Interviewer: The target is the 3-hydroxyacyl-CoA dehydrogenase NAD binding domain-containing protein from Rotaria sordida.

Target sequence: MATSSIANKMNSSLGRTIKTVTVIGGGLMGSGIAQVAAETNHQVIIVDQKQEFLDKSLNIIQTSLKRIIKKKFEQDQQGGEKYFNDVKNRIKTTTNVNDAVQSTDIVIEAIIENLETKQKLFKQIDQVAPKYIY

Starting binder: MFELLRAIAEHAVREGIEEELKKIKMFMRTDDFDIVAMIESVRREGDRYIATVSIYIRPKGSDEWEKITVKLPFKPAPPEAQ

Predicted structure:
């Protein structure tokens, strides 16, 4: 009986709709994840140490979006512009990890390109992220 | 969460970076649980790909994690030019 109630809560938690996604790390992989999440109707916050890394991440995403739109909206220029702006407007950036992780639905760690700063970010993330035992 | 995991795996296959998936951890907190998800691997089976996902879940306040393994089949979209 108690197991059945716990299993229902687990299924509900795993099936929860994700609306807001925080990506830790604006490198190549993090930029790709952020773009895919924004293209699939998630609100996205990209976090990195410096604004210059975030600006580069946004440029990577926008360049990729322009290529996709050129192919996907070949005969629909207004639709392409709307798609670009809609995806772009779903993406925000910040250098403040605490602001980004407190009210987000899911946090994705993609900071392998910035290995040296990973230890600093982990200290702040540990307040909201579960500890991994396995 | 599974929709997002599938989309990320699909992206990695399209870009040829499946091995980078092992370096990504996804963290989610709900009212009742802490959840960590990782894409362990992506394997081709016929005309589909299968993502193997490890999900670690614990009740809040517990130090004990339960592991669940999930297989997510997907077929990556072809490039628009094809």
């Amino acid at each position: 009986m108690a197991t059945s109630s716990i299993a229902n809560k687990m299924n509900s938690s795993l099936g929860r709709t994700i609306k807001t996604v925080t990506v830790i790390g604006g490198g190549l992989m993090g930029s790709g994840i952020a773009q895919v999440a924004a293209e699939t109707n998630h609100q996205v916050i990209i976090v990195d140490q410096k604004q210059e890394f975030l600006d580069k991440s946004l440029n990577i995403i926008q360049t990729s979006l322009k290529r996709i739109i050129k192919k996907k909206f070949e005969q629909d220029q207004q639709g392409g512009e709307k798609y670009f702006n809609d995806v772009k407007n779903r993406i925000k950036t910040t250098t403040n990890v605490n602001d980004a992780v407190q009210s987000t639905d899911i946090v994705i760690e993609a900071i392998i390109e910035n290995l040296e700063t990973k230890q600093k970010l982990f200290k702040q993330i540990d307040q909201v992220a579960p500890k991994y035992i396995y | 969460m599974f929709e997002l995991l599938r989309a990320i795996a699909e992206h990695a296959v399209r870009e040829g970076i499946e091995e980078e998936l092992k370096k990504i951890k996804m963290f989610m907190r709900t009212d009742d649980f802490d959840i960590v998800a990782m894409i362990e691997s992506v394997r081709r089976e016929g005309d589909r790909y299968i993502a193997t996902v490890s999900i670690y879940i614990r009740p809040k306040g517990s130090d004990e994690w339960e592991k669940i393994t999930v297989k997510l089949p997907f077929k990556p979209a072809p490039p628009e030019a094809q």

Every structure and outcome here is a computational prediction, not a measurement.

The first step edits the binder with F27L and E64W. Does that favour binding?

Designer: It is predicted to make little difference. Strand residue 27 keeps its backbone hydrogen bond and packing with target V107, while leucine trades target A129 for L121 and I125. Loop residue 64 has no stable contact either way. The start remains the parent sequence.

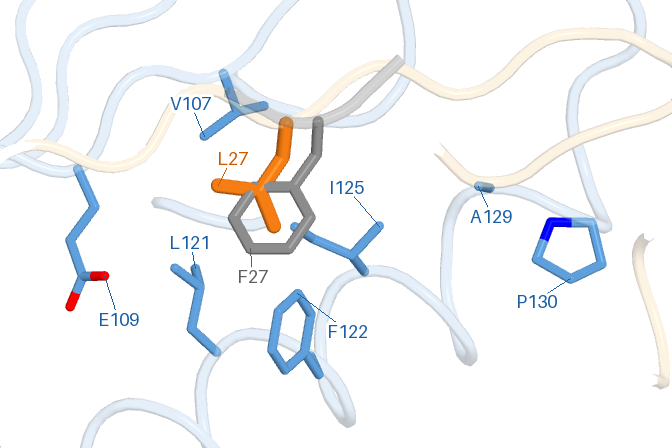
F27L by target V107, L121, I125 and A129, with the old side chain gray, the new orange and target residues blue. Only one of the repeated predictions is pictured each time, with dashes for its possible hydrogen bonds; the discussion ignores those that don't recur across predictions.

Interviewer: What consequence does R29Q have?

Designer: Predicted binding is about unchanged. This strand residue stops touching target V128 but keeps its backbone hydrogen bond to target R16, which needs no particular side chain.

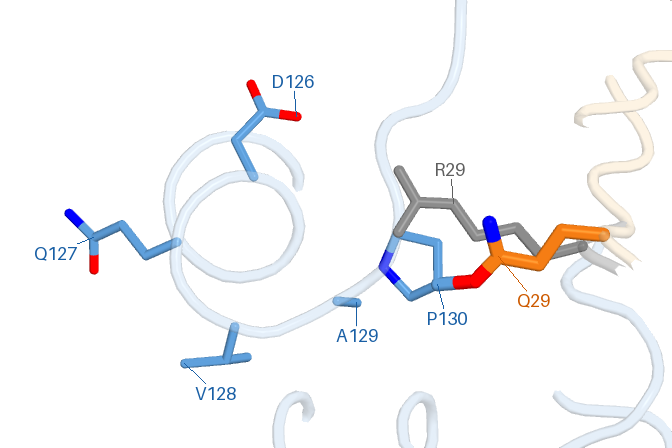
R29Q with target D126, V128 and P130.

Interviewer: Would D31E strengthen the grip?

Designer: Yes, in the prediction, and it enters the parent sequence. Neither acid makes a lasting target contact from this loop. Binder F27 gains packing against target Y134, but the contacts don't really explain the improvement.

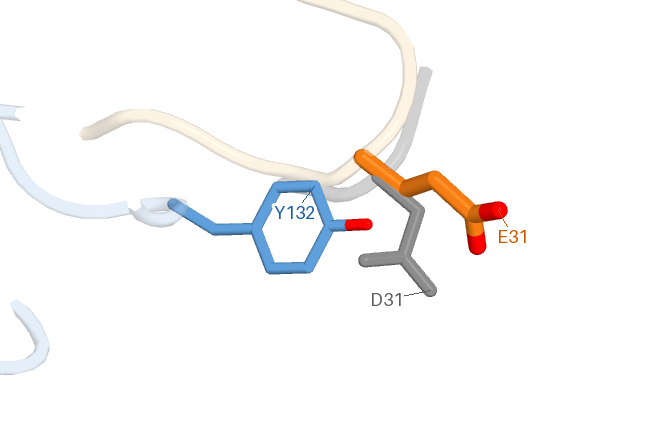
D31E with target Y132.

Interviewer: Could M1I with T30M give a tighter hold?

Designer: No, the modelled hold is far looser. At the terminus, isoleucine packs against target L14 and I106, which methionine only grazed, and forms a backbone hydrogen bond with L14. In the loop, M30 touches target S13 and R16 but loses threonine's hydrogen bond to S13. That loss may matter, though the edits aren't separated.

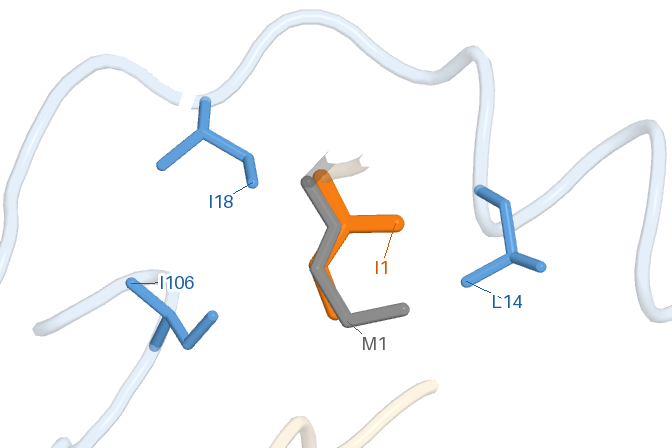
M1I with target L14, I18 and I106.

Interviewer: Does I17L favour or disfavour binding?

Designer: Neither, by the prediction. In the second helix, leucine keeps target M29 and adds L28, but the extra hydrophobic contact brings no clear benefit. The parent sequence stands.

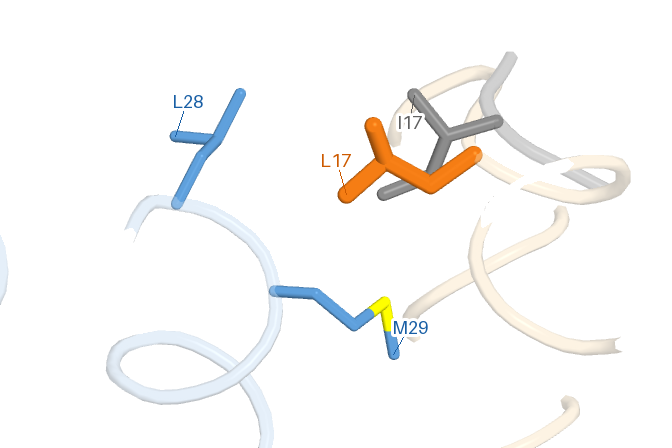
I17L with target L28 and M29.

Interviewer: What follows from K25M with F27Y?

Designer: Computed binding becomes weaker. Both strand residues keep their backbone hydrogen bonds, to target E109 and V107 respectively. M25 adds packing on target K118, and Y27 exchanges target F122 and Y134 for I125 and I133. Binder I17 also loses target M29. Either edit could be responsible.

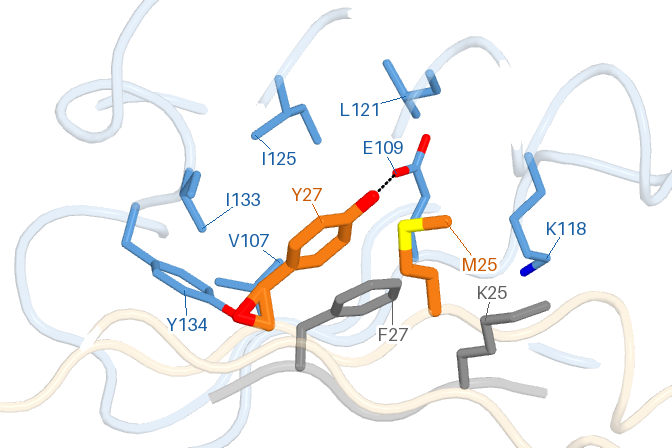
K25M and F27Y with target V107, E109, K118, I125 and I133.

Interviewer: Would M1W and T30D strengthen the grip?

Designer: No, they are expected to weaken it. Tryptophan settles against target L14, I18 and I106, but aspartate merely brushes target S13 and R16, and the hydrogen bond to S13 disappears. Binder F33 and I35 also lose target M10 and L14.

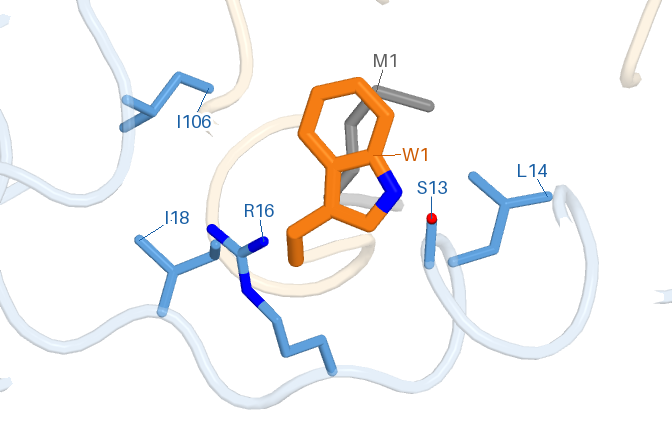
M1W with target L14, I18 and I106.

Interviewer: Could T30I with K60R tighten the hold?

Designer: No, the predicted hold is much looser, and the binder shifts position. Isoleucine branches like threonine and still touches target S13, but has no hydroxyl for the hydrogen bond. Loop residue 60 has no steady contact before or after. Each replacement of T30 has lost that bond and fared worse, suggesting it matters, although each came with another edit.

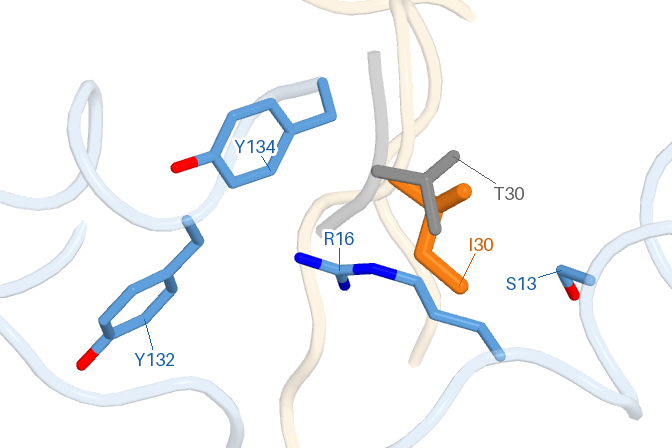
T30I with target S13 and R16.

Interviewer: Does F27Y alone favour binding?

Designer: The prediction stays about level, so it isn't kept. Tyrosine retains target V107, swaps F122 and Y134 for I125 and V128, and hydrogen-bonds to target E109. This points to K25M, alone or in combination, as the liability in the earlier pair.

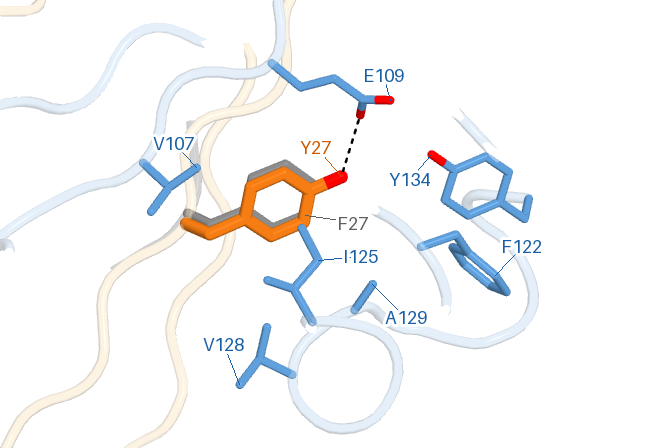
F27Y with target V107, E109, I125 and V128.

Interviewer: What consequence do F33Y and A77S have?

Designer: Modelled binding becomes far weaker. On the second strand, F33 packs against target K9 and M10, whereas tyrosine keeps only K9. Binder T30 also loses its bond to target S13. Loop residue 77 has no stable contact in either form, so I suspect the added hydroxyl at 33 fits poorly, but that edit isn't isolated.

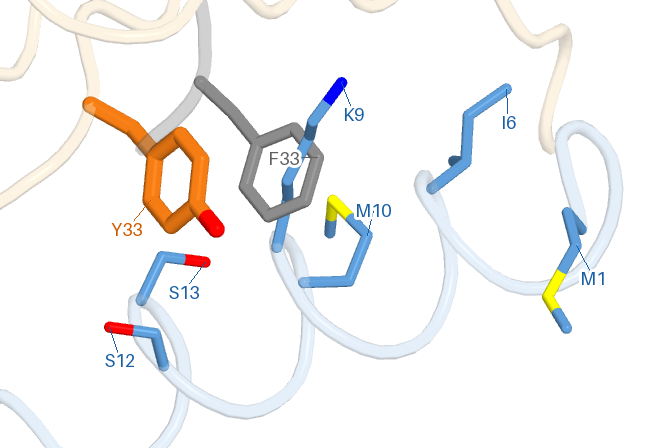
F33Y with target K9, M10 and S13.

Interviewer: Would P59G strengthen the grip?

Designer: No, the computed grip weakens. Neither residue holds the target from this third-strand position. Binder R29 gains a salt bridge to target D126, while binder I17 loses target M29. Replacing rigid proline with flexible glycine may loosen the binder's fold, but that is an inference.

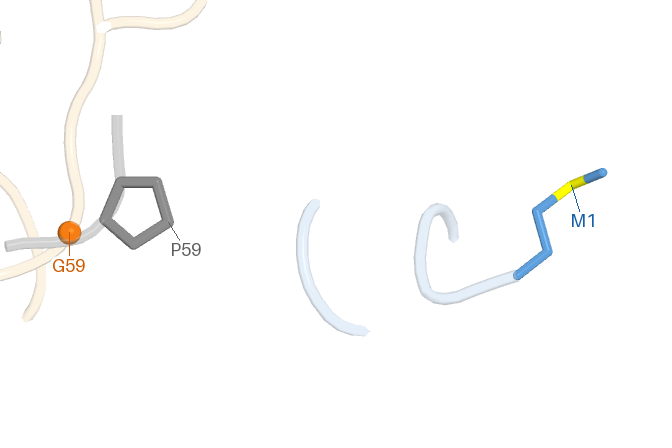
P59G with target M1.

Interviewer: Could I17L and F27Y together give a tighter hold?

Designer: Yes, a tighter hold is predicted, and both join the parent sequence. L17 adds target L28 to M29. Y27 gives up target F122 and Y134, keeps V107 and hydrogen-bonds to E109. Binder I24 and M28 also gain target I108 and I18, respectively. Each edit was neutral alone, so small benefits may be adding up.

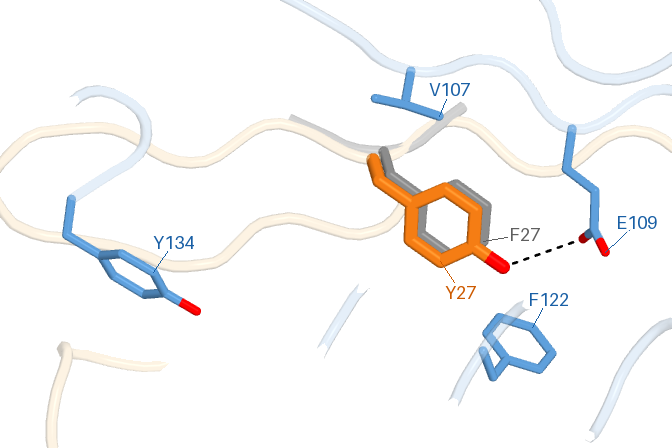
F27Y with target V107, E109, F122 and Y134.

Interviewer: Does M28R favour or disfavour binding?

Designer: It disfavours binding in the model. Methionine on this strand packs against target I18. Arginine keeps that and hydrogen-bonds to the backbone of target R16, but brings its positive charge close to R16's own. Repulsion plausibly outweighs the new bond.

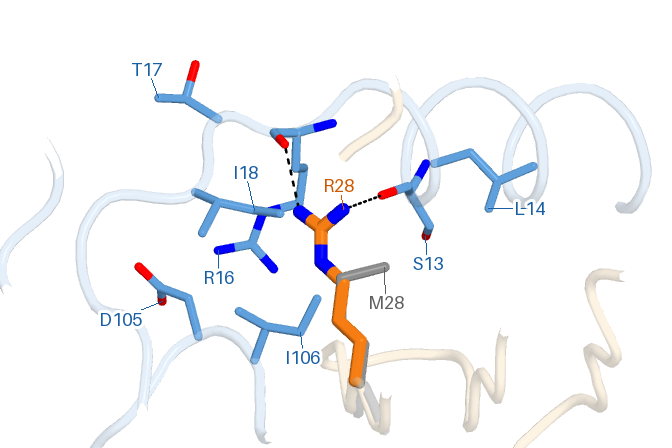
M28R with target R16 and I18.

Interviewer: What happens with L4Y and E66I?

Designer: Predicted binding is far weaker, and no reliable bound arrangement emerges. L4, in the first helix, packed against target A37, while strand residue E66 only skimmed target M10. Tyrosine may be too bulky for leucine's place, but there are no trustworthy new contacts to check, and E66I could contribute.

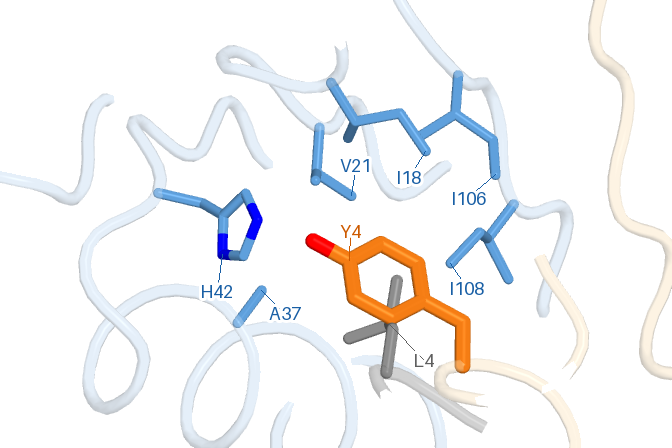
L4Y with target V21, A37, H42 and I106.

Interviewer: Would E31Y with I55T strengthen the grip?

Designer: No, the modelled grip weakens greatly and the binder moves. Residue 31 goes from grazing target Y134 to no steady contact. On the third strand, smaller, polar threonine loses isoleucine's packing against target L14. That is a plausible cause, though E31Y also replaces a glutamate that helped earlier.

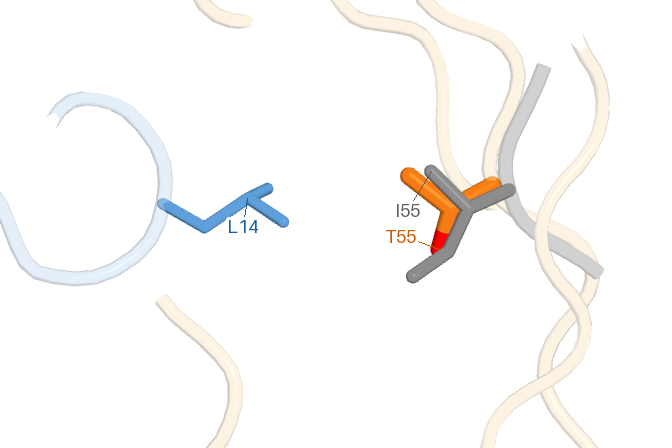
I55T with target L14.

Interviewer: Could H11W with M26F give a tighter hold?

Designer: Yes, the computed hold tightens, and both enter the parent sequence. In the first helix, tryptophan keeps histidine's contacts with target G32 and V36 and extends to M29. On the strand, phenylalanine adds target I106 to I108. Binder L21 and I24 also gain target M29. Larger aromatic rings probably cover this hydrophobic surface better, though I can't divide the credit.

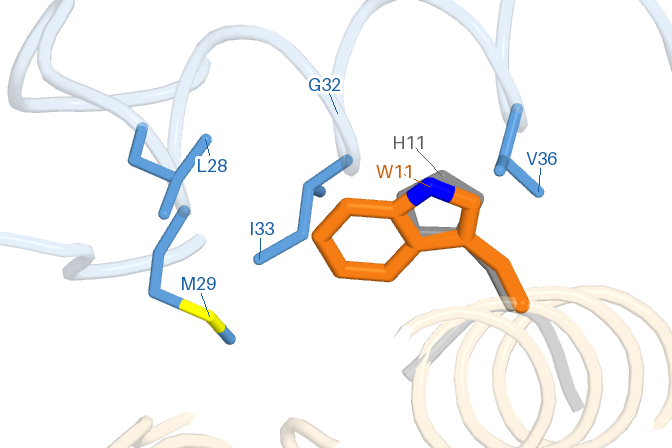
H11W with target M29, G32 and V36.

Interviewer: Do R58W and A81L favour binding?

Designer: They are predicted to leave it much the same, so neither is kept. Strand residue 58 goes from brushing target Y134 to brushing Y132, and loop residue 81 loses its faint contact with target K71. Binder R29 loses contacts with target P130 and K131, at no evident cost.

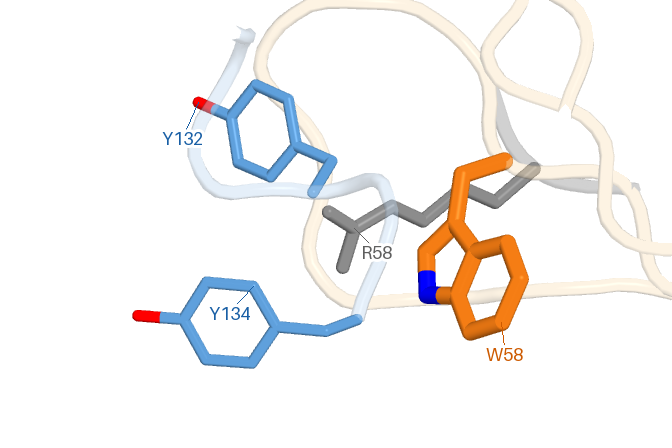
R58W with target Y132 and Y134.

Interviewer: Which design comes out best overall?

Designer: The one carrying H11W, I17L, M26F, F27Y and D31E. It is predicted to bind far better than the start, with a confidently modelled interface.

Final binder: MFELLRAIAEWAVREGLEEELKKIKFYMRTEDFDIVAMIESVRREGDRYIATVSIYIRPKGSDEWEKITVKLPFKPAPPEAQ

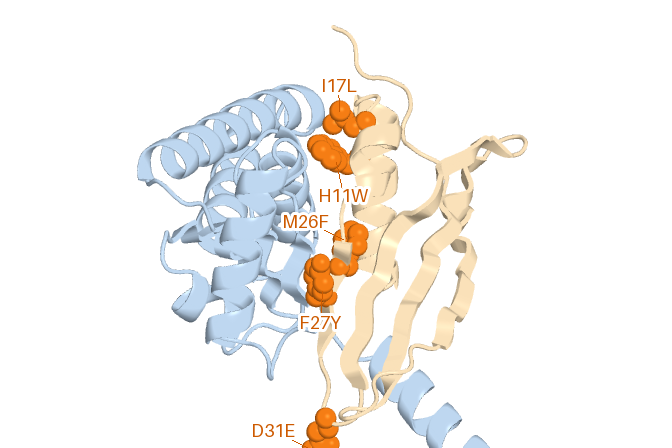
The whole final complex, with the target pale blue, the binder pale orange and side chains that differ from the start as orange spheres.

Interviewer: What does this target want from a binder?

Designer: The predictions favour a paired strand surrounded by hydrophobic packing. The backbones of binder K25 and Y27 bond to target E109 and V107, while F26 and an uncharged M28 lie against target I106. Position 27 tolerates leucine, phenylalanine or tyrosine, with tyrosine favoured alongside L17.

Across the target surface from L28 to A37, they favour aliphatic side chains at binder positions 4, 8, 17, 21 and 24, and tryptophan at 11, introduced together with F26. Along the target helix from K9 to L14, they favour binder T30's hydroxyl for S13 and nonpolar F33, I35, I55 and I57. Binder E31 and P59 are preferred too, despite little direct contact.

Avoid arginine at binder position 28, beside target R16, and glycine at 59. Paired edits also caution against replacing binder T30 or K25, or putting tyrosine at 4 or 33 or threonine at 55. Extra contacts alone don't guarantee stronger predicted binding.